# Designing a Binder for a GNAT Family N-Acetyltransferase

Target, a GNAT family N-acetyltransferase from Hyellaceae (possibly one domain of it): MRIIKESNIKLIEYNSAEFQQACQLRYELFFAEHSLPWHIVQDESQADYFHAAILIKNSVVAYGQLVPQDNSVYQISQMVVKPGYQGQNLGSKILLCLIDRAKSAKAIALTLHARTTAVGFYQRFGFQTHGTEFLSATTGIPHITMNKSLSSSLL

Starting binder, a minibinder of 86 residues: MTFEEQRKEFIKKAKKIVKAYLKQYQKKKNAHQNVNLSDMIMDLMEEMFSMLDSIVPESDPNYKKFKKLAQKFLRIFYKLVKKLRK

Co-folded model of the target and the binder:
Amino acid sequence: MRIIKESNIKLIEYNSAEFQQACQLRYELFFAEHSLPWHIVQDESQADYFHAAILIKNSVVAYGQLVPQDNSVYQISQMVVKPGYQGQNLGSKILLCLIDRAKSAKAIALTLHARTTAVGFYQRFGFQTHGTEFLSATTGIPHITMNKSLSSSLL
Amino acid sequence: MTFEEQRKEFIKKAKKIVKAYLKQYQKKKNAHQNVNLSDMIMDLMEEMFSMLDSIVPESDPNYKKFKKLAQKFLRIFYKLVKKLRK
């Protein structure tokens, strides 16, 4: 059996031990250097999200969120792979898990905000750039909205 | 450009950036939309540090002081958002 590593990917519950590890991973990578509050990675609204993680030896090494939006649309966000585990397609496995979950939730589309350097990655999974939503216009790096239609191949 | 000139320009731009993100947060909250605070703060961080780098070279002896000031503006944003959630 060559694909048993996918058995380590799972949806995890808000406030589970695995979710706490995912929060720690995100905090250490994105927010700790700036002394920002822990609540940023574990606020109450995240109880309504779907959370996917990959565990190796009981440790979370990759994570991503599926966030409900209006009109049967879901947003993918907070994608992370632990340093030292990159280059093993873990981000791809998380992304596919979230796409499958969105389909099971009857989503009609997925959206995300991508950094320029990540556009190519998401394009390989059928996301296309969509030039409308702009979070910052002052002098910051542009964020590009990317969308994927989930219109059923059954239709 | 003197330290005081850099400081004035930085503070002016940092306030403008924080204000823009607060306005965006308020607009989404008023529309009853989900606000992913982690995503918004990551976007704010990227814009804030890009602005810092445009004013102060990383080789400048005062760069670390401005970096700490930028971090203070990030925490100010978070405190203001927390107040608005109440």
């Amino acid at each position: 059996m060559r694909i048993i590593k996918e058995s380590n990917i799972k949806l995890i519950e808000y406030n589970s031990a695995e979710f706490q590890q995912a929060c720690q991973l995100r905090y250490e990578l994105f927010f700790a250097e700036h002394s920002l509050p822990w609540h940023i990675v574990q606020d109450e609204s995240q109880a309504d999200y779907f959370h996917a993680a990959i565990l190796i030896k009981n440790s979370v090494v990759a994570y991503g969120q599926l966030v409900p939006q209006d009109n049967s649309v879901y947003q993918i966000s907070q994608m992370v792979v632990k340093p030292g585990y990159q280059g093993q397609n873990l981000g791809s496995k998380i992304l596919l898990c979230l796409i499958d979950r969105a389909k099971s939730a009857k989503a009609i589309a997925l959206t995300l905000h991508a950094r320029t350097t990540a556009v190519g990655f998401y394009q390989r999974f059928g996301f296309q750039t969509h030039g409308t939503e702009f979070l910052s216009a002052t002098t910051g790096i542009p964020h590009i909205t990317m969308n994927k239609s989930l219109s059923s191949s059954l239709l | 450009m003197t330290f005081e000139e850099q400081r004035k320009e930085f503070i002016k731009k940092a306030k403008k950036i924080v204000k823009a993100y607060l306005k965006q947060y308020q607009k989404k909250k008023n529309a009853h939309q989900n606000v992913n605070l982690s995503d918004m703060i990551m976007d704010l961080m990227e814009e804030m540090f890009s602005m810092l780098d445009s004013i102060v070279p990383e080789s400048d002896p005062n760069y670390k002081k401005f970096k700490k000031l930028a971090q203070k503006f990030l925490r100010i944003f978070y405190k203001l958002v927390k107040k608005l959630r109440k």

All the structures and binding effects described here are calculated predictions, not laboratory measurements.

## K28M + D43N + S50D

Problem: In the starting design, the binder's D43, on helix 2, hydrogen-bonds to the target's H143. S50, further along that helix, only grazes the target's T139, and K28 on helix 1 has no steady contact. What happens when D43 loses its charge, S50 gains one and K28 becomes greasy?

Solution: This mutant is predicted to be harmful, so the starting design remains the working design. N43 keeps only a faint touch on H143, and neither D50 nor M28 makes steady contact. The weakened link to H143 is a plausible cause, though three substitutions arrived together.

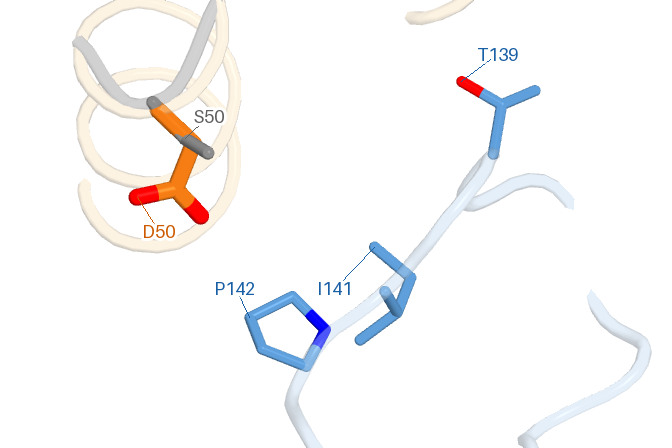
Close-up of S50D near the target's T139, I141 and P142, with the old side chain in gray, the new one in orange and target residues in blue. Each close-up shows one of several predicted models, with close polar atoms joined by dashes; some don't hold up in repeat predictions, and the text doesn't count them.

## I17M + S38A + E46D

Problem: S38, on helix 2, hydrogen-bonds to the target's R26 and to the backbone of I40, and rests against Q78. E46 forms a salt bridge with the target's R115 and lies against I141. I17, on helix 1, has no steady contact. Can the binder give up S38's hydroxyl and shorten E46?

Solution: The trio is predicted to be helpful, and all three substitutions are carried into the working design. Yet A38 makes only light contact with R26, F31, I40 and Q78, and D46 lightly meets H143. The contacts don't explain the gain.

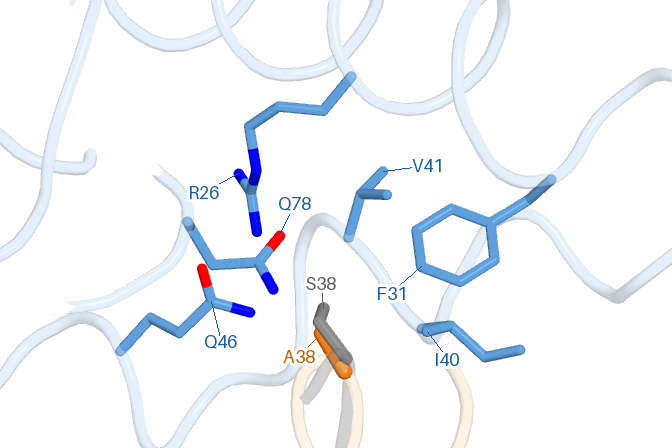
Close-up of S38A with the target's R26, F31, I40, V41, Q46 and Q78.

## D39T + I41D + R85E

Problem: On helix 2, D39 hydrogen-bonds to the target's S77 and Q78, while I41 sits against I40. On helix 3, R85 forms a salt bridge with the target's own D43. How does the interface take a new charge at 41 and a reversed one at 85?

Solution: The mutant is predicted to be severely harmful, and the working design stands. The variant can't be placed reliably, so there are no new contacts to read. One likely factor is I41D, which sets a charged side chain against greasy I40.

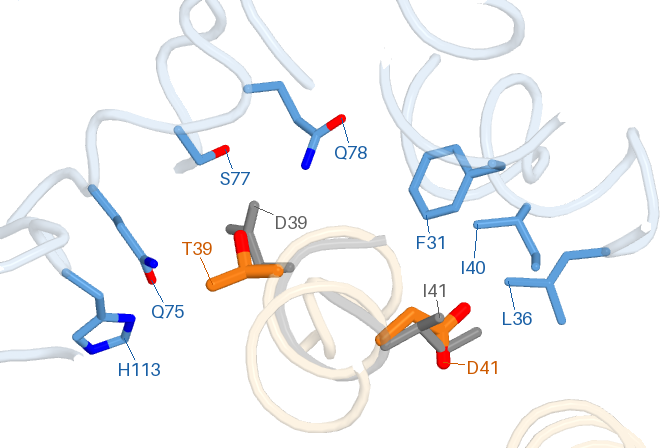
Close-up of I41D and D39T, laid onto the earlier design's pose, with the target's F31, L36, I40, Q75, S77, Q78 and H113.

## A38L + E47S + K67H

Problem: A38 now has only light contacts with the target's R26, F31, I40 and Q78. E47 has no steady partner, and K67, on helix 3, forms a salt bridge with the target's E33. Would a bulkier residue at 38 fill space usefully while 47 and 67 also change?

Solution: It is predicted to be harmful; the working design is unchanged. L38 leans on Q46 and Q78, S47 just reaches A137, and H67 swaps the salt bridge for contact with H34. The binder also shifts: N34 moves its hydrogen bond from the backbone of P68 to that of Q69, N36 trades its bond to Q65 for contact with V67, and M45 leaves F31. Leucine's extra bulk may drive the shift, but nothing here isolates it.

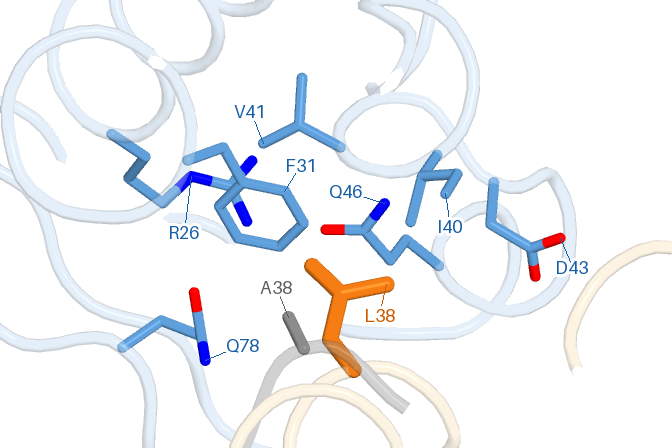
Close-up of A38L with the target's R26, F31, I40, V41, D43, Q46 and Q78.

## Q24R + R85Q

Problem: Q24, on helix 1, has no steady contact, while R85 holds its salt bridge with the target's D43. How much does that salt bridge matter?

Solution: This pair is predicted to be harmless, neither gain nor loss, and isn't carried forward. Q85 only brushes the target's D43, R24 finds no partner, and A38 settles against Q78. The salt bridge at 85 probably contributes little.

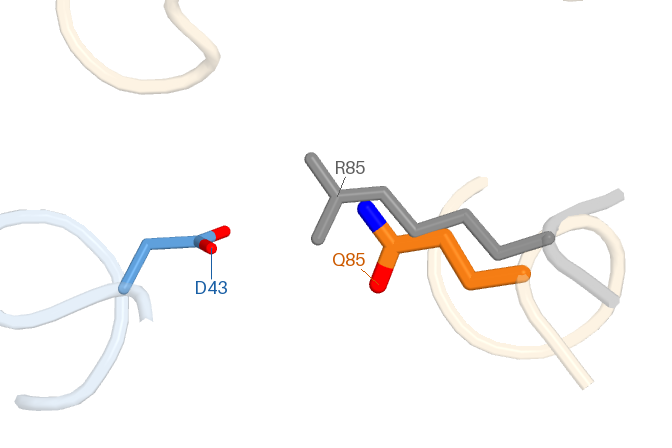
Close-up of R85Q beside the target's D43.

## I41Y + M45T

Problem: I41 lies against the target's I40, and M45, one turn along helix 2, covers F31 and H34. Could an aromatic ring at 41 make up for a smaller, more polar residue at 45?

Solution: The mutant is predicted to be severely harmful, so both originals stay. Y41 reaches L36 as well as I40, A38 gains I40 and Q78, and L74 gains H34, but T45 keeps H34 and loses F31. Threonine is probably too small to cover that phenylalanine, though Y41 may share the blame.

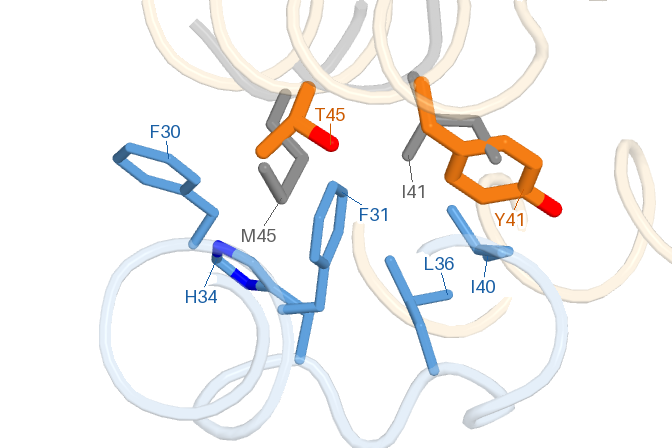
Close-up of M45T and I41Y with the target's F30, F31, H34, L36 and I40.

## M17E + D39N

Problem: M17 touches nothing steadily. D39 hydrogen-bonds to the target's S77 and Q78, and asparagine is nearly the same size without the charge. Is the charge needed?

Solution: The pair is predicted to be severely harmful and is dropped. N39 nevertheless keeps its hydrogen bonds to both S77 and Q78, so the contacts don't account for the loss. The missing negative charge is one candidate; M17E is the other.

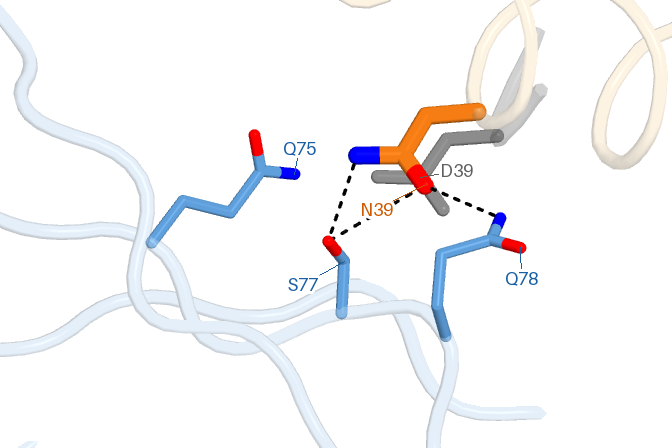
Close-up of D39N with the target's Q75, S77 and Q78.

## Q33D + D43N + K67F

Problem: Q33, in the loop before helix 2, just reaches the target's D70. The binder's D43 has no steady contact in the working design, and K67 pairs with the target's E33. Can an aromatic ring replace the lysine?

Solution: The trio is predicted to be severely harmful, and the working design holds. No trustworthy placement emerges, so the new contacts are unknown. Phenylalanine has no positive charge to offer E33, which may be part of the trouble.

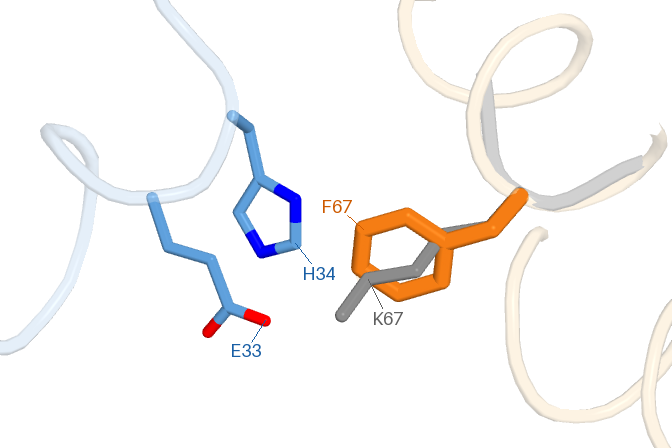
Close-up of K67F, laid onto the earlier design's pose, with the target's E33 and H34.

## K13R + M17R + D46N

Problem: K13 and M17, both on helix 1, have no steady contacts, and D46 lightly meets the target's H143. What do two arginines and an uncharged residue at 46 do?

Solution: Together they are predicted to be harmful, and none is kept. R13 skims T138, R17 finds nothing, N46 rests against I141 and E47 gains T139, while M45 loses F31. Removing the negative charge at 46, close to a histidine, may also cost something.

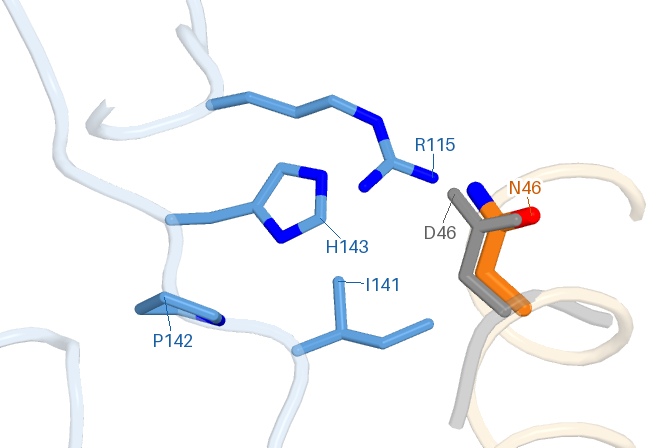
Close-up of D46N with the target's R115, I141, P142 and H143.

## N36Y + M45Q

Problem: N36, in the loop before helix 2, touches the target's Y49 and hydrogen-bonds to Q65 and S77. M45 covers F31 and H34. Does a large aromatic at 36 help when 45 turns polar?

Solution: The mutant is predicted to be harmful, despite a rich set of new contacts. Y36 hydrogen-bonds to R26, Q46 and the backbone of I40, and lies against Q46, Y49, Q65 and Q78. L74 gains H34. Q45 bonds to the backbone of F30 and keeps H34, but loses F31, where a polar side chain is probably a poor match. The working design keeps N36 and M45.

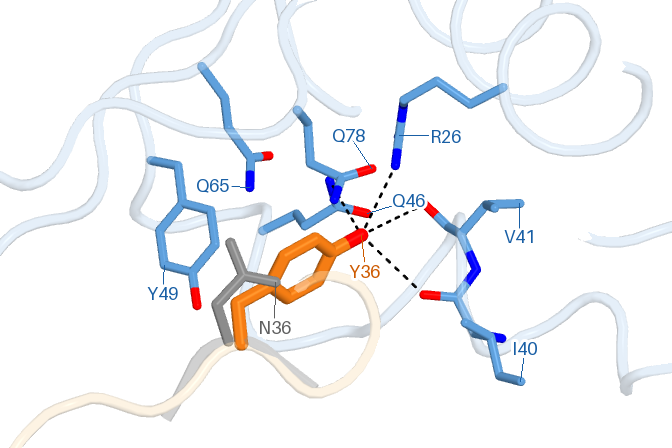
Close-up of N36Y with the target's R26, I40, V41, Q46, Y49, Q65 and Q78.

## K13D + K83E

Problem: Neither K13, on helix 1, nor K83, on helix 3, has a steady target contact. Does reversing both charges matter?

Solution: The double substitution is predicted to be harmless, with no real change, and the working design stays as it was. D13 and E83 also lack steady contacts, which probably explains the indifference.

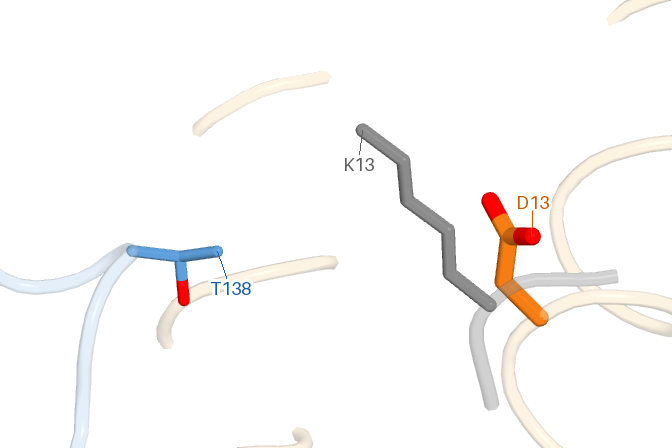
Close-up of K13D near the target's T138.

## N36I + S54G

Problem: N36 still touches the target's Y49 and hydrogen-bonds to Q65 and S77. S54, near the end of helix 2, touches nothing steadily. Is it worth trading the hydrogen bonds at 36 for a greasy side chain?

Solution: This pair is predicted to be helpful, and both substitutions join the working design. I36 settles against V67, Q75 and S77. Nearby, N34 gains contact with V67 and a hydrogen bond from its own backbone to Q69, and A38 gains F31. Isoleucine probably suits V67 better than asparagine does, though S54G came along too.

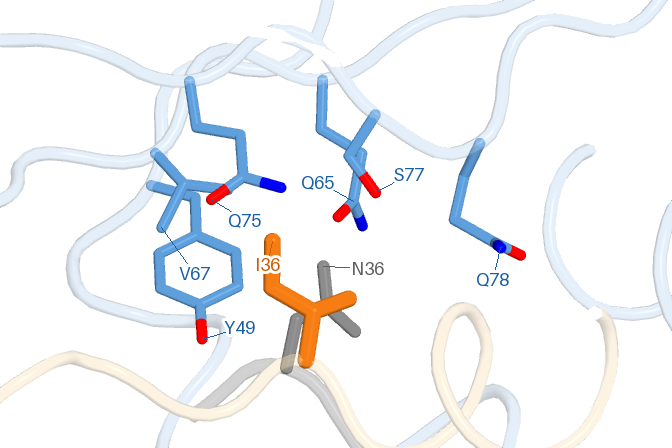
Close-up of N36I with the target's Y49, Q65, V67, Q75, S77 and Q78.

## A38P + F49W + L74M

Problem: A38 now rests against the target's F31 and Q78, while F49 on helix 2 and L74 on helix 3 both lie against H34. Can all three be swapped for other largely nonpolar residues?

Solution: The mutant is predicted to be harmful, so the three originals remain. P38 and W49 keep their predecessors' contacts, but M74 leaves H34 for a faint touch on L36, and Q71 loses its hydrogen bond to the backbone of E33. Those losses around H34 fit the result without naming a culprit.

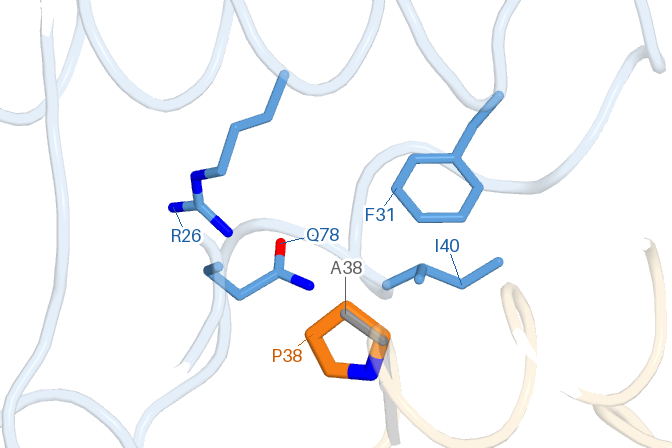
Close-up of A38P with the target's R26, F31, I40 and Q78.

## Y21N + Y78R + R85L

Problem: Y21, on helix 1, rests against the target's L135. Y78, on helix 3, covers P37 and I40, and R85 pairs with the target's D43. What if both aromatic rings go?

Solution: The trio is predicted to be severely harmful, and the working design is kept. The model finds no dependable placement. Arginine at 78 would set a charge against nonpolar P37 and I40, a likely contributor.

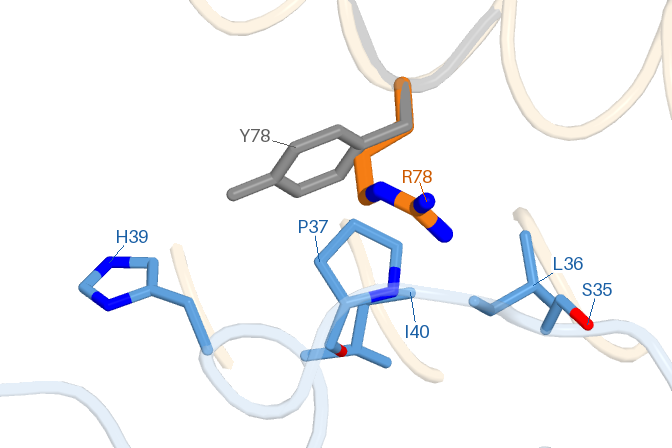
Close-up of Y78R, laid onto the earlier design's pose, with the target's S35, L36, P37, H39 and I40.

## Y21F + A31H + L74V

Problem: Y21 contacts the target's L135, L74 contacts H34, and A31, at the end of helix 1, only skirts D70. Are two close relatives and one histidine tolerated?

Solution: They are predicted to be severely harmful and go no further. Again the placement is unreliable, and the earlier contacts give no clear reason, since F21 keeps an aromatic ring and V74 stays nonpolar.

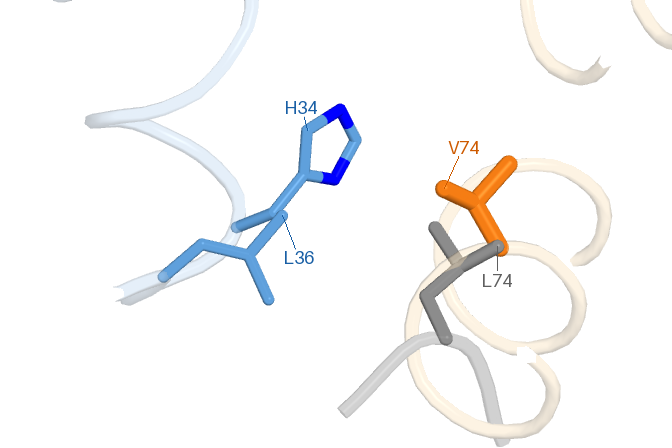
Close-up of L74V with the target's H34 and L36.

## D39N + Q71Y + R75H

Problem: D39 holds the target's S77 and Q78. On helix 3, Q71 hydrogen-bonds to H34 and the backbone of E33, and R75 to the backbone of H34. Can all three polar anchors change?

Solution: The mutant is predicted to be severely harmful, leaving the working design in place. No reliable pose is available to show what replaces those bonds. Disturbing several polar contacts at once is a reasonable suspect.

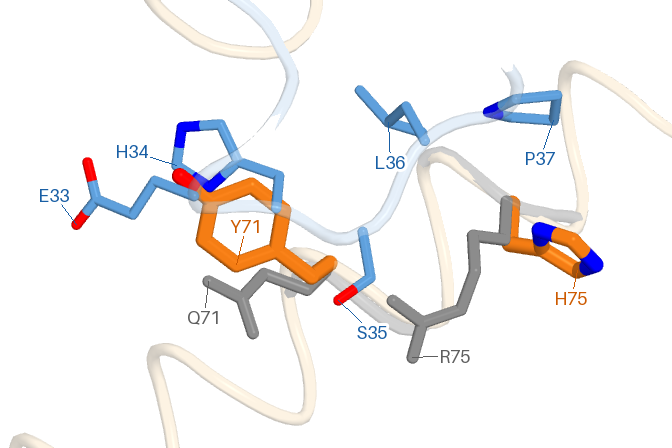
Close-up of Q71Y and R75H, laid onto the earlier design's pose, with the target's E33, H34, S35, L36 and P37.

## D39I + I41L + E47D

Problem: D39 bonds to the target's S77 and Q78, I41 nestles against F31 and I40, and E47 now hydrogen-bonds to T138. Will a greasy residue serve at 39 while 41 and 47 change only subtly?

Solution: The trio is predicted to be severely harmful, and all three originals stay. The pose can't be trusted. Isoleucine's side chain can't hydrogen-bond to S77 or Q78, which probably hurts.

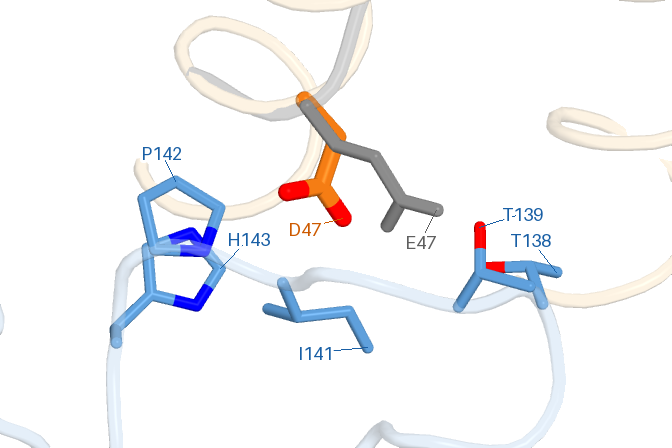
Close-up of E47D, laid onto the earlier design's pose, with the target's T138, T139, I141, P142 and H143.

## Q24N + M42Q + L84A

Problem: Q24 now rests against the target's L135, M42 on helix 2 covers F30 and F31, and L84 on helix 3 touches nothing steadily. Can 42 turn polar?

Solution: The mutant is predicted to be harmful, so the working design is retained. Q42 keeps F31 and gains a hydrogen bond to Q78, but loses F30; N24 loses L135, and A84 stays without contact. N34 also moves, bonding to the backbones of H39 and I40 and touching the target's D43 instead of V67, P68 and Q69. A polar side chain is probably a weaker partner for F30.

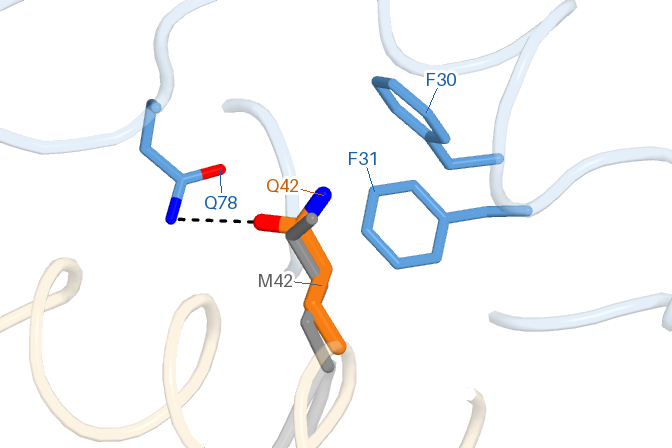
Close-up of M42Q with the target's F30, F31 and Q78.

## The Overall Best

The best design carries I17M, S38A, E46D, N36I and S54G, and is predicted to be far better than the start: MTFEEQRKEFIKKAKKMVKAYLKQYQKKKNAHQNVILADMIMDLMDEMFSMLDGIVPESDPNYKKFKKLAQKFLRIFYKLVKKLRK

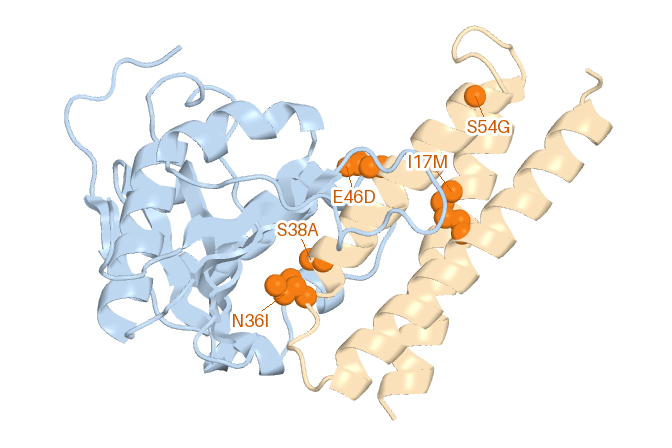
The whole final complex, with the target in pale blue, the binder in pale orange and the side chains that differ from the start as orange spheres.

## What This Target Wants from a Binder

The predictions favor a nonpolar face on helix 2. I41, M42 and M45 cover the target's F30, F31, I40 and H34, and every mutant that changed one of them fared worse. Position 36 favors isoleucine against V67; a larger tyrosine came with a loss, though M45Q accompanied it. Position 38 favors small alanine over the serine, leucine and proline tried.

Around this face, the predictions favor a few polar anchors. D39 faces S77 and Q78, and all its replacements appeared in severely harmful mutants. Aspartate at 46, which in the final model forms a salt bridge with R115, looks preferable to asparagine. On helix 3, K67 pairs with E33, Q71 and R75 hold the stretch at E33 and H34, and L74 and Y78 add nonpolar contact. Y21 does the same on helix 1.

Avoid charge against the nonpolar patch, and avoid polar or undersized replacements at 42 and 45. Positions 13 and 83 look more forgiving, as does 85 when it becomes glutamine. Because substitutions always came in groups, each of these lessons is a lead to test one change at a time.